# Substitutions in a minibinder against a Streptomycetaceae ATP-binding protein

The starting design is a helical minibinder of 66 residues. Its target is an ATP-binding protein from Streptomycetaceae, possibly just one domain of it.

Target: MGMDTVEAGRCRGRRPVPAQEESWTLSYRPEAPAEARRLTKEALRRWQVPAVTADGVLLVVSELVTNAFEYARPPIVLHVDRDRGTGQVRVEVTDGGPAPSVGEWAASCGDCEHGRGLTIVDQVASAHGDRWETGRATHWAELAPAA

Starting design: PSAAEAMAERVFAEHPDLGLYSKFAPLLGPRGREQLLRRLERYERLDDPRVRAVAEAIREAIRANR

Predicted structure:
């Protein structure tokens, strides 16, 4: 069972094992969104994700990581996985919670509405949302395969 | 391909997120297009007239896609 690449926030229980998941701790530098896109693109290529779906995933990754880099505290961890049965790709960005100067904005504008928040993510992803914990926030999105 | 298209392709190779913006601009609703316009602002400030021209073209395409 090759689940060792999923450390932060993922269950390691009795999953039947989709081997298509990766996690990376991103540099806390202006280049983080580009780093995230490069890493994600390589994983999606290895998983043979169709280009149409892959481009949507890359756009969502770019938006989530840019938001985390600009408004949240490190560490910033990107997780991407693909469900082999459905072909759905899920992206998660976990950060250290909102930076003090922007915390209320991020919390109040979190994408708690199922597609009516704001941003490109809301219009590209089939679903997205947030989880808030002490000292940590996770922002996730799912992209369904093209019909 | 035209010289403008060839220039745009080189700019997209150097700035892949501009290529994503160009590809998704016609698929977004009004709120998504507004956020995309905000993302384009930083490219319009870069000290590279090719990048500024491509960003402006994407902005114009967004406006034409009403």
């Amino acid at each position: 069972m090759g689940m060792d690449t999923v450390e932060a926030g993922r269950c390691r229980g009795r999953r039947p094992v989709p081997a298509q998941e990766e996690s990376w701790t991103l540099s806390y530098r202006p280049e983080a969104p580009a780093e995230a896109r490069r890493l994600t693109k390589e994983a999606l290529r290895r998983w043979q994700v169709p280009a149409v779906t892959a481009d949507g995933v890359l756009l969502v990754v770019s938006e989530l990581v840019t938001n985390a880099f600009e408004y949240a505290r490190p560490p910033i961890v990107l997780h991407v996985d693909r469900d082999r049965g459905t072909g759905q790709v899920r992206v998660e960005v976990t950060d250290g919670g909102p930076a003090p100067s922007v915390g209320e904005w991020a919390a109040s504008c979190g994408d708690c509405e199922h597609g009516r928040g704001l941003t490109i993510v809301d219009q590209v992803a089939s679903a997205h949302g947030d989880r808030w914990e002490t000292g940590r926030a996770t922002h996730w999105a799912e992209l369904a395969p093209a019909a | 391909p035209s010289a403008a298209e060839a220039m745009a392709e080189r700019v997209f190779a150097e700035h892949p997120d501009l290529g994503l913006y160009s590809k998704f601009a016609p698929l977004l609703g009004p709120r998504g297009r507004e956020q995309l316009l905000r993302r384009l602002e930083r490219y319009e400030r870069l000290d590279d007239p090719r990048v500024r021209a491509v960003a402006e073209a994407i902005r114009e395409a967004i406006r034409a896609n009403r």

All structures and binding effects here come from computational prediction, not laboratory testing.

The binder rests on a mostly helical surface. Its helix 2 lies against target R37, D55, G56, L58, L59 and V124, the following loop meets target Q123, and helix 3 reaches target I120, E63 and T66. Each design substitutes binder residues in the template, meaning the best design so far, and is compared with it.

## L20->I, R31->P, G32->A, Q35->L

Q: L20 rests on target D55 and L58, and Q35 on target I120. R31 grazes target R116, and G32 target I120 and Q123. Do these substitutions make the association less stable?

A: Yes, it is predicted to be far less stable, with no reliable pose. Isoleucine branches near the backbone and may fit the leucine's site poorly, though any of the four could be responsible.

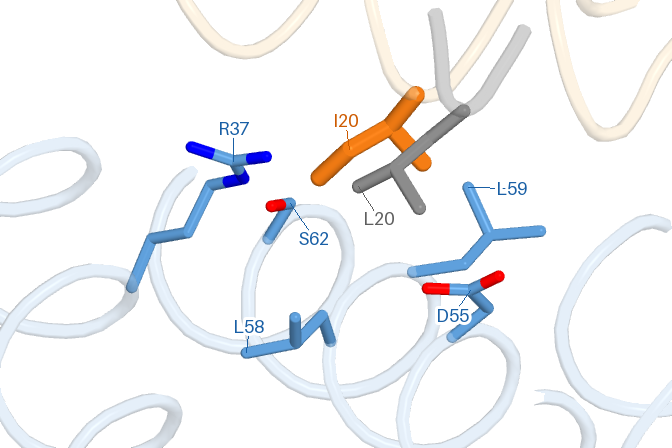
L20->I near target D55, L58 and L59, with the old side chain gray, the new one orange and target residues blue. Dashes in these pictures mark polar contacts in a single prediction; the text follows the consensus of the predictions, so the two can differ.

## Y21->R, K23->V

Q: Y21 lies against target L59, and K23 forms a salt bridge with target D55. What do these substitutions do to affinity?

A: They sharply lower predicted affinity, leaving the binder's position uncertain. Valine cannot make the salt bridge, and arginine probably makes a poorer partner for a leucine than an aromatic ring does.

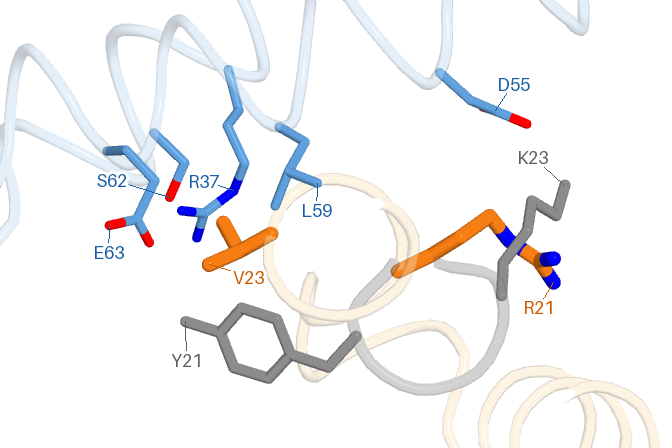
K23->V and Y21->R on the template's pose, near target D55 and L59.

## K23->E, P30->V, Q35->L, R39->D

Q: K23 and R39 pair with target D55 and E63, Q35 touches target I120, and P30 has no lasting contact. True or false: these substitutions would cost binding.

A: True, much predicted binding is lost, and no dependable complex emerges. Both salt bridges give way to acid facing acid, so repulsion is a likely cause.

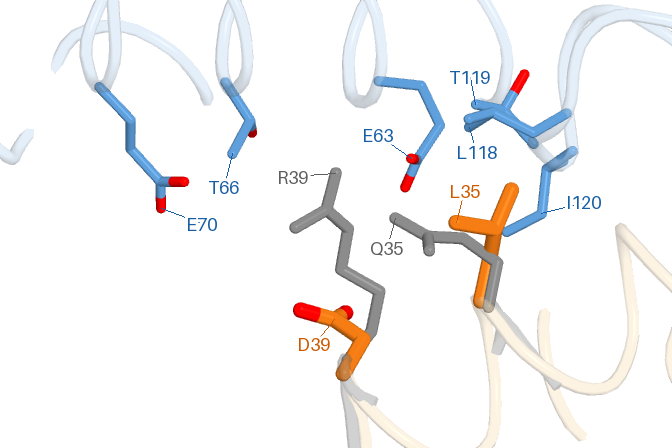
Q35->L and R39->D on the template's pose, near target E63, T66 and I120.

## K23->L, F24->I, P30->V, G32->Y

Q: K23 pairs with target D55, and F24 covers target D55, G56, L59 and V124. P30 stays clear, while G32 brushes target I120 and Q123. Is the association less stable with these substitutions?

A: Yes, far less in the prediction, which finds no settled pose. The design gives up a salt bridge and a broad ring, and tyrosine may not fit where glycine sat.

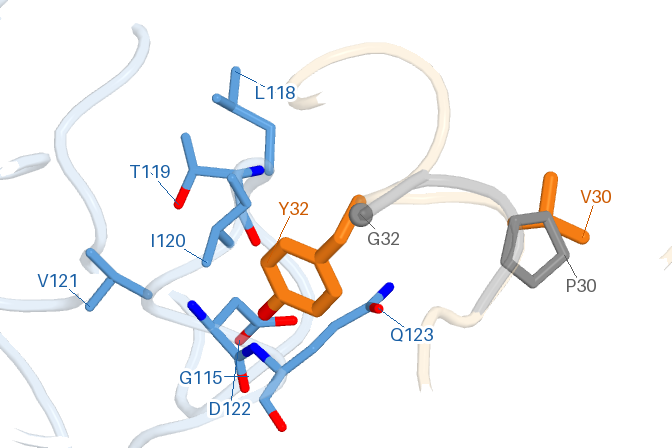
G32->Y and P30->V on the template's pose, near target T119, I120 and Q123.

## L20->V, Q35->W

Q: L20 meets target D55 and L58, and Q35 meets target I120. How does affinity respond to this pair?

A: Predicted affinity falls steeply, and the placement is unreliable. Valine may be too short to reach target L58, or tryptophan too bulky beside target I120.

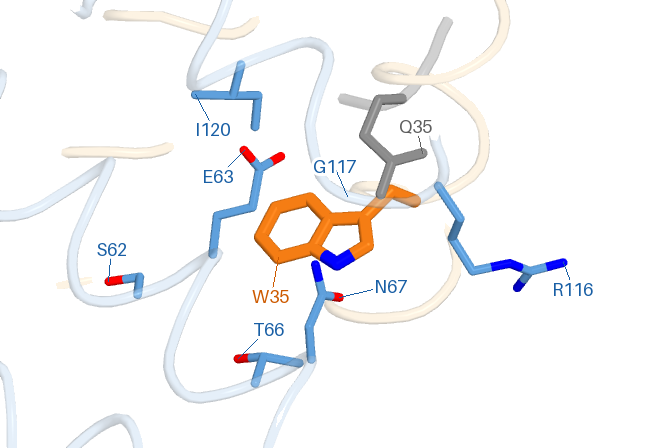
Q35->W near target T66, N67 and I120.

## F24->K, L36->M

Q: F24 sits over target G56, L59 and V124, and L36 against target I120. True or false: this pair would cost binding.

A: True, the predicted loss is large, with no trustworthy pose. Methionine resembles leucine, so suspicion falls on lysine, which would bring a charge onto a largely nonpolar patch.

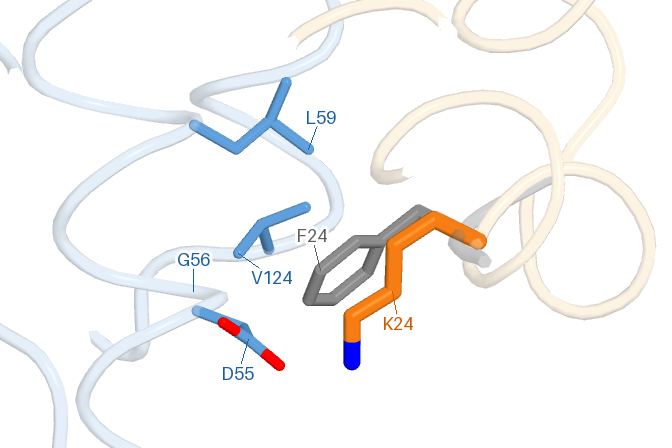
F24->K on the template's pose, near target D55, G56, L59 and V124.

## Y21->M, F24->M

Q: The rings of Y21 and F24 both contact target L59. Do two methionines make the association less stable?

A: Yes, computed stability drops greatly and the pose becomes uncertain. Methionine is nonpolar too, which suggests that at least one position needs the breadth or rigidity of a ring.

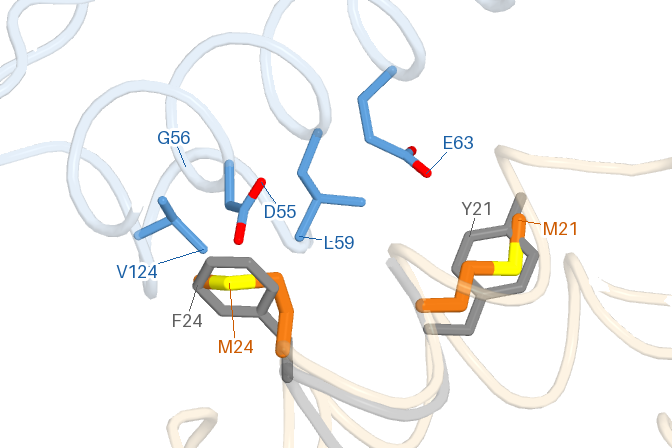
F24->M and Y21->M near target G56, L59 and V124.

## L20->W, L28->D

Q: L20 leans on target D55 and L58, and L28, in the loop, on target Q123. What happens to affinity with these substitutions?

A: It is predicted to be much lower, with no clear binding mode. Tryptophan may crowd the leucine's site, while aspartate offers little nonpolar surface and is costly to shield from water.

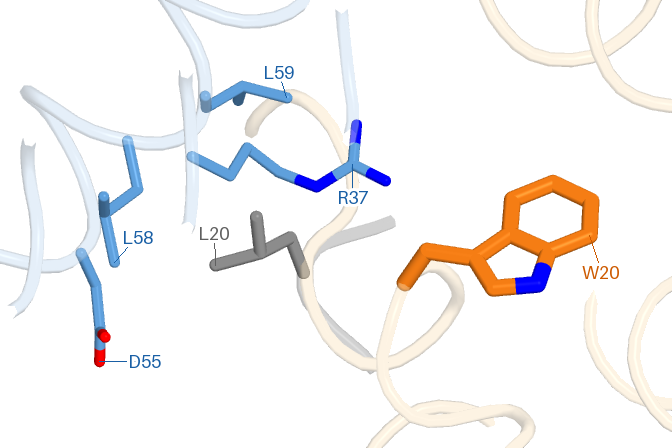
L20->W on the template's pose, near target R37, D55, L58 and L59.

## R31->Y, R39->E

Q: R31 only skims target R116, while R39 pairs with target E63 and touches target T66. True or false: these substitutions would cost binding.

A: True, modelled binding suffers heavily, and the binder finds no definite position. As with aspartate earlier, an acid at 39 probably repels target E63, though the tyrosine may contribute.

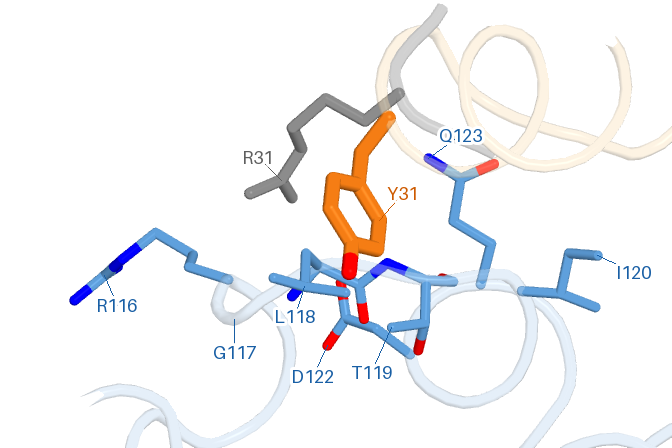
R31->Y on the template's pose, near target R116, T119 and Q123.

## K23->R, G32->M

Q: K23 bridges to target D55, and G32 lightly touches target I120 and Q123. Does this pair make the association less stable?

A: Yes, the prediction is far less stable and lacks a credible pose. Arginine keeps the positive charge, so a plausible explanation is that position 32 has little room for a side chain.

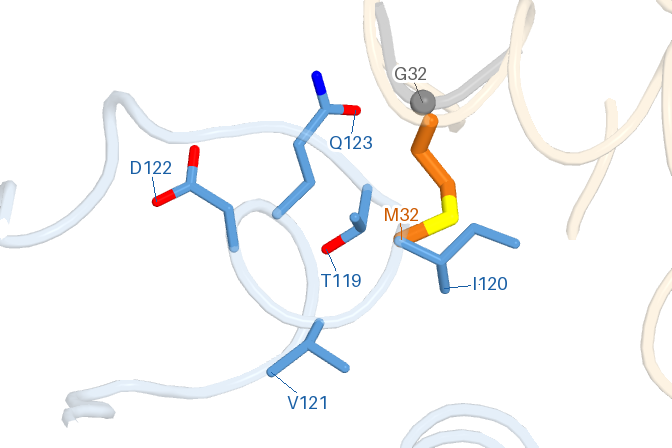
G32->M on the template's pose, near target T119, I120 and Q123.

## L36->A, R39->L

Q: L36 contacts target I120, and R39 contacts target E63 and T66. What do these substitutions do to affinity?

A: They greatly lower expected affinity, and the pose is unresolved. Alanine shortens the reach toward target I120 and leucine cannot pair with an acid, so helix 3 may lose both holds.

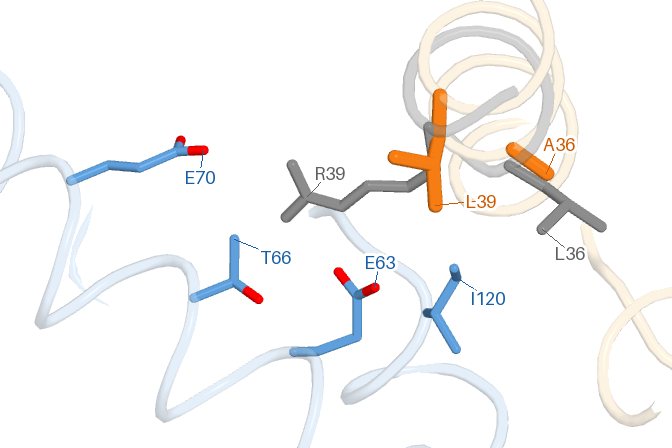
R39->L and L36->A on the template's pose, near target E63, T66 and I120.

## R31->S, L36->M

Q: R31 makes marginal contact with target R116, and L36 rests on target I120. True or false: this pair would cost binding.

A: False, it gains predicted binding and replaces the starting design as the template. S31 hydrogen-bonds to target Q123, and M36 keeps the contact with target I120. The new bond may explain the gain, though neither substitution is tried alone. Methionine's acceptance here also points to F24->K as the trouble in the earlier pairing.

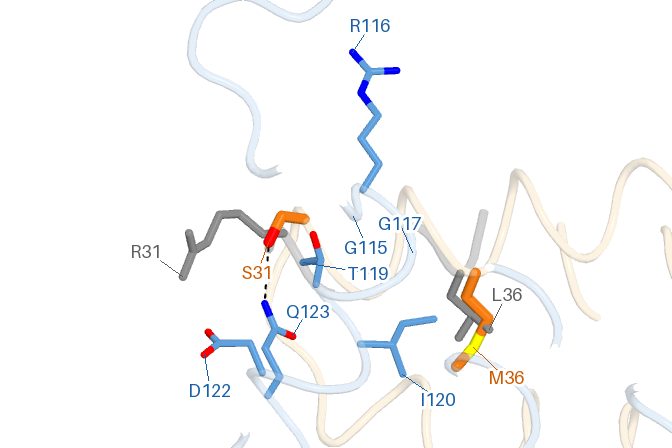
R31->S and L36->M near target R116, I120 and Q123.

## K23->R, S31->L

Q: K23 forms its salt bridge with target D55, and S31 its hydrogen bond with target Q123. Do these substitutions make the association less stable?

A: Yes, predicted stability falls a long way, with no convincing pose. Leucine cannot make the serine's bond, yet the starting design docks without it. K23->R appears in both this setback and the one with G32->M, so arginine itself may fit poorly.

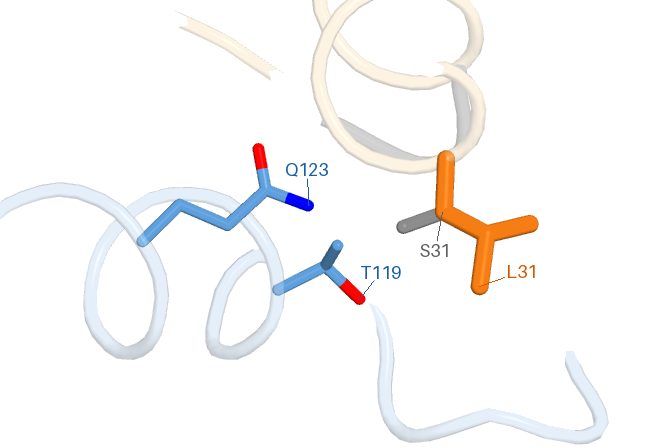
S31->L near target T119 and Q123.

## E41->R, L46->D

Q: Neither E41, in helix 3, nor L46, in the next loop, touches the target consistently. What do these substitutions do to affinity?

A: They raise predicted affinity greatly, and both enter the template. Neither new residue makes a lasting contact, although S31 now also rests against target T119. The contacts hardly explain so large a gain, which may come from a steadier fold or a better charge distribution.

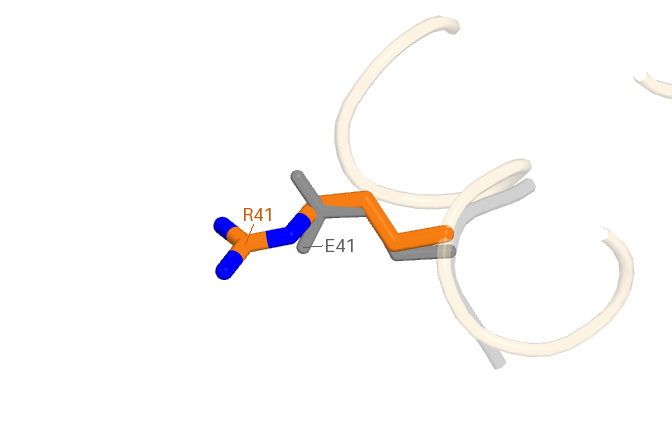
E41->R, with no target residue close enough to be drawn.

## F12->Y, L27->K, M36->I, A61->R

Q: F12, L27 and A61 have no regular target contact, and M36 now only grazes target I120. True or false: these substitutions would cost binding.

A: False, predicted binding improves, and all four are carried forward. I36 still just brushes target I120 and the others stay clear, so contacts give no explanation. The added positive charge might suit the acids around the site.

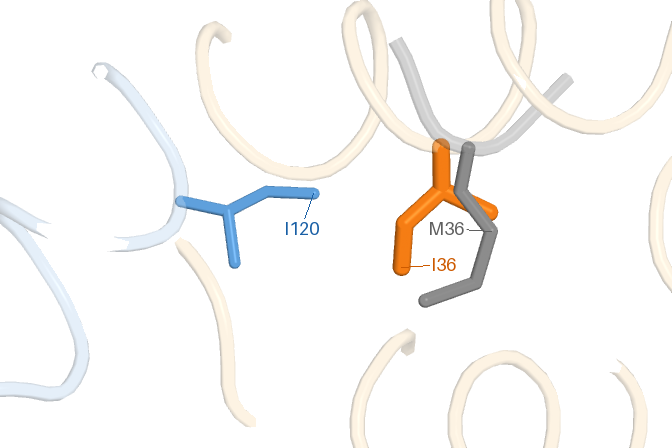
M36->I beside target I120.

## L20->I, Q35->Y, I36->Y, R41->Y

Q: L20 lies on target D55, L58 and L59, and Q35 on target I120. I36 skims target I120, and R41 target D111. Do these substitutions make the association less stable?

A: Yes, it is modelled as far less stable, without a reliable pose, so the template stands. Two tyrosines may crowd target I120, and L20->I again accompanies a loss, but the effects cannot be separated.

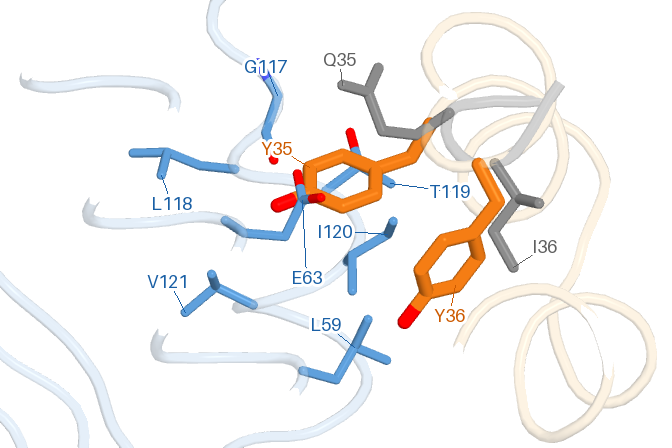
Q35->Y and I36->Y on the template's pose, near target E63, T119 and I120.

## What this target wants from a binder

The best design carries F12->Y, L27->K, R31->S, M36->I (originally leucine), E41->R, L46->D and A61->R. It is predicted to bind far better than the start, with a confidently modelled interface.

Final design: PSAAEAMAERVYAEHPDLGLYSKFAPKLGPSGREQILRRLRRYERDDDPRVRAVAEAIRERIRANR

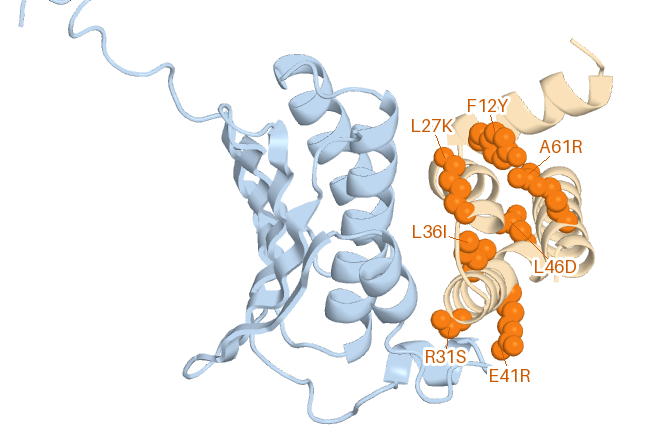
The final complex, with the target pale blue, the binder pale orange and side chains that differ from the start as orange spheres.

The predictions favor a nonpolar center on binder helix 2, with leucine at 20 and aromatic rings at 21 and 24 covering target L58, L59 and V124. Complementary charges flank it: binder D17 pairs with target R37, and binder K23 with target D55. On helix 3, binder R39 pairs with target E63 and E70 and hydrogen-bonds to target N67.

Around target Q123, they favor binder L28, the backbone hydrogen bond from G29, a small polar serine at 31 and glycine at 32. Beside target I120, they favor glutamine at binder position 35 and a medium-sized nonpolar residue at 36. Polar or charged substitutions outside the interface also accompany predicted gains.

The predictions disfavor losing the rings, reshaping L20, replacing K23 or R39 (especially with acids), and adding bulk at 32, 35 or 36. Because every design changes several residues at once, these preferences are inferences from combinations.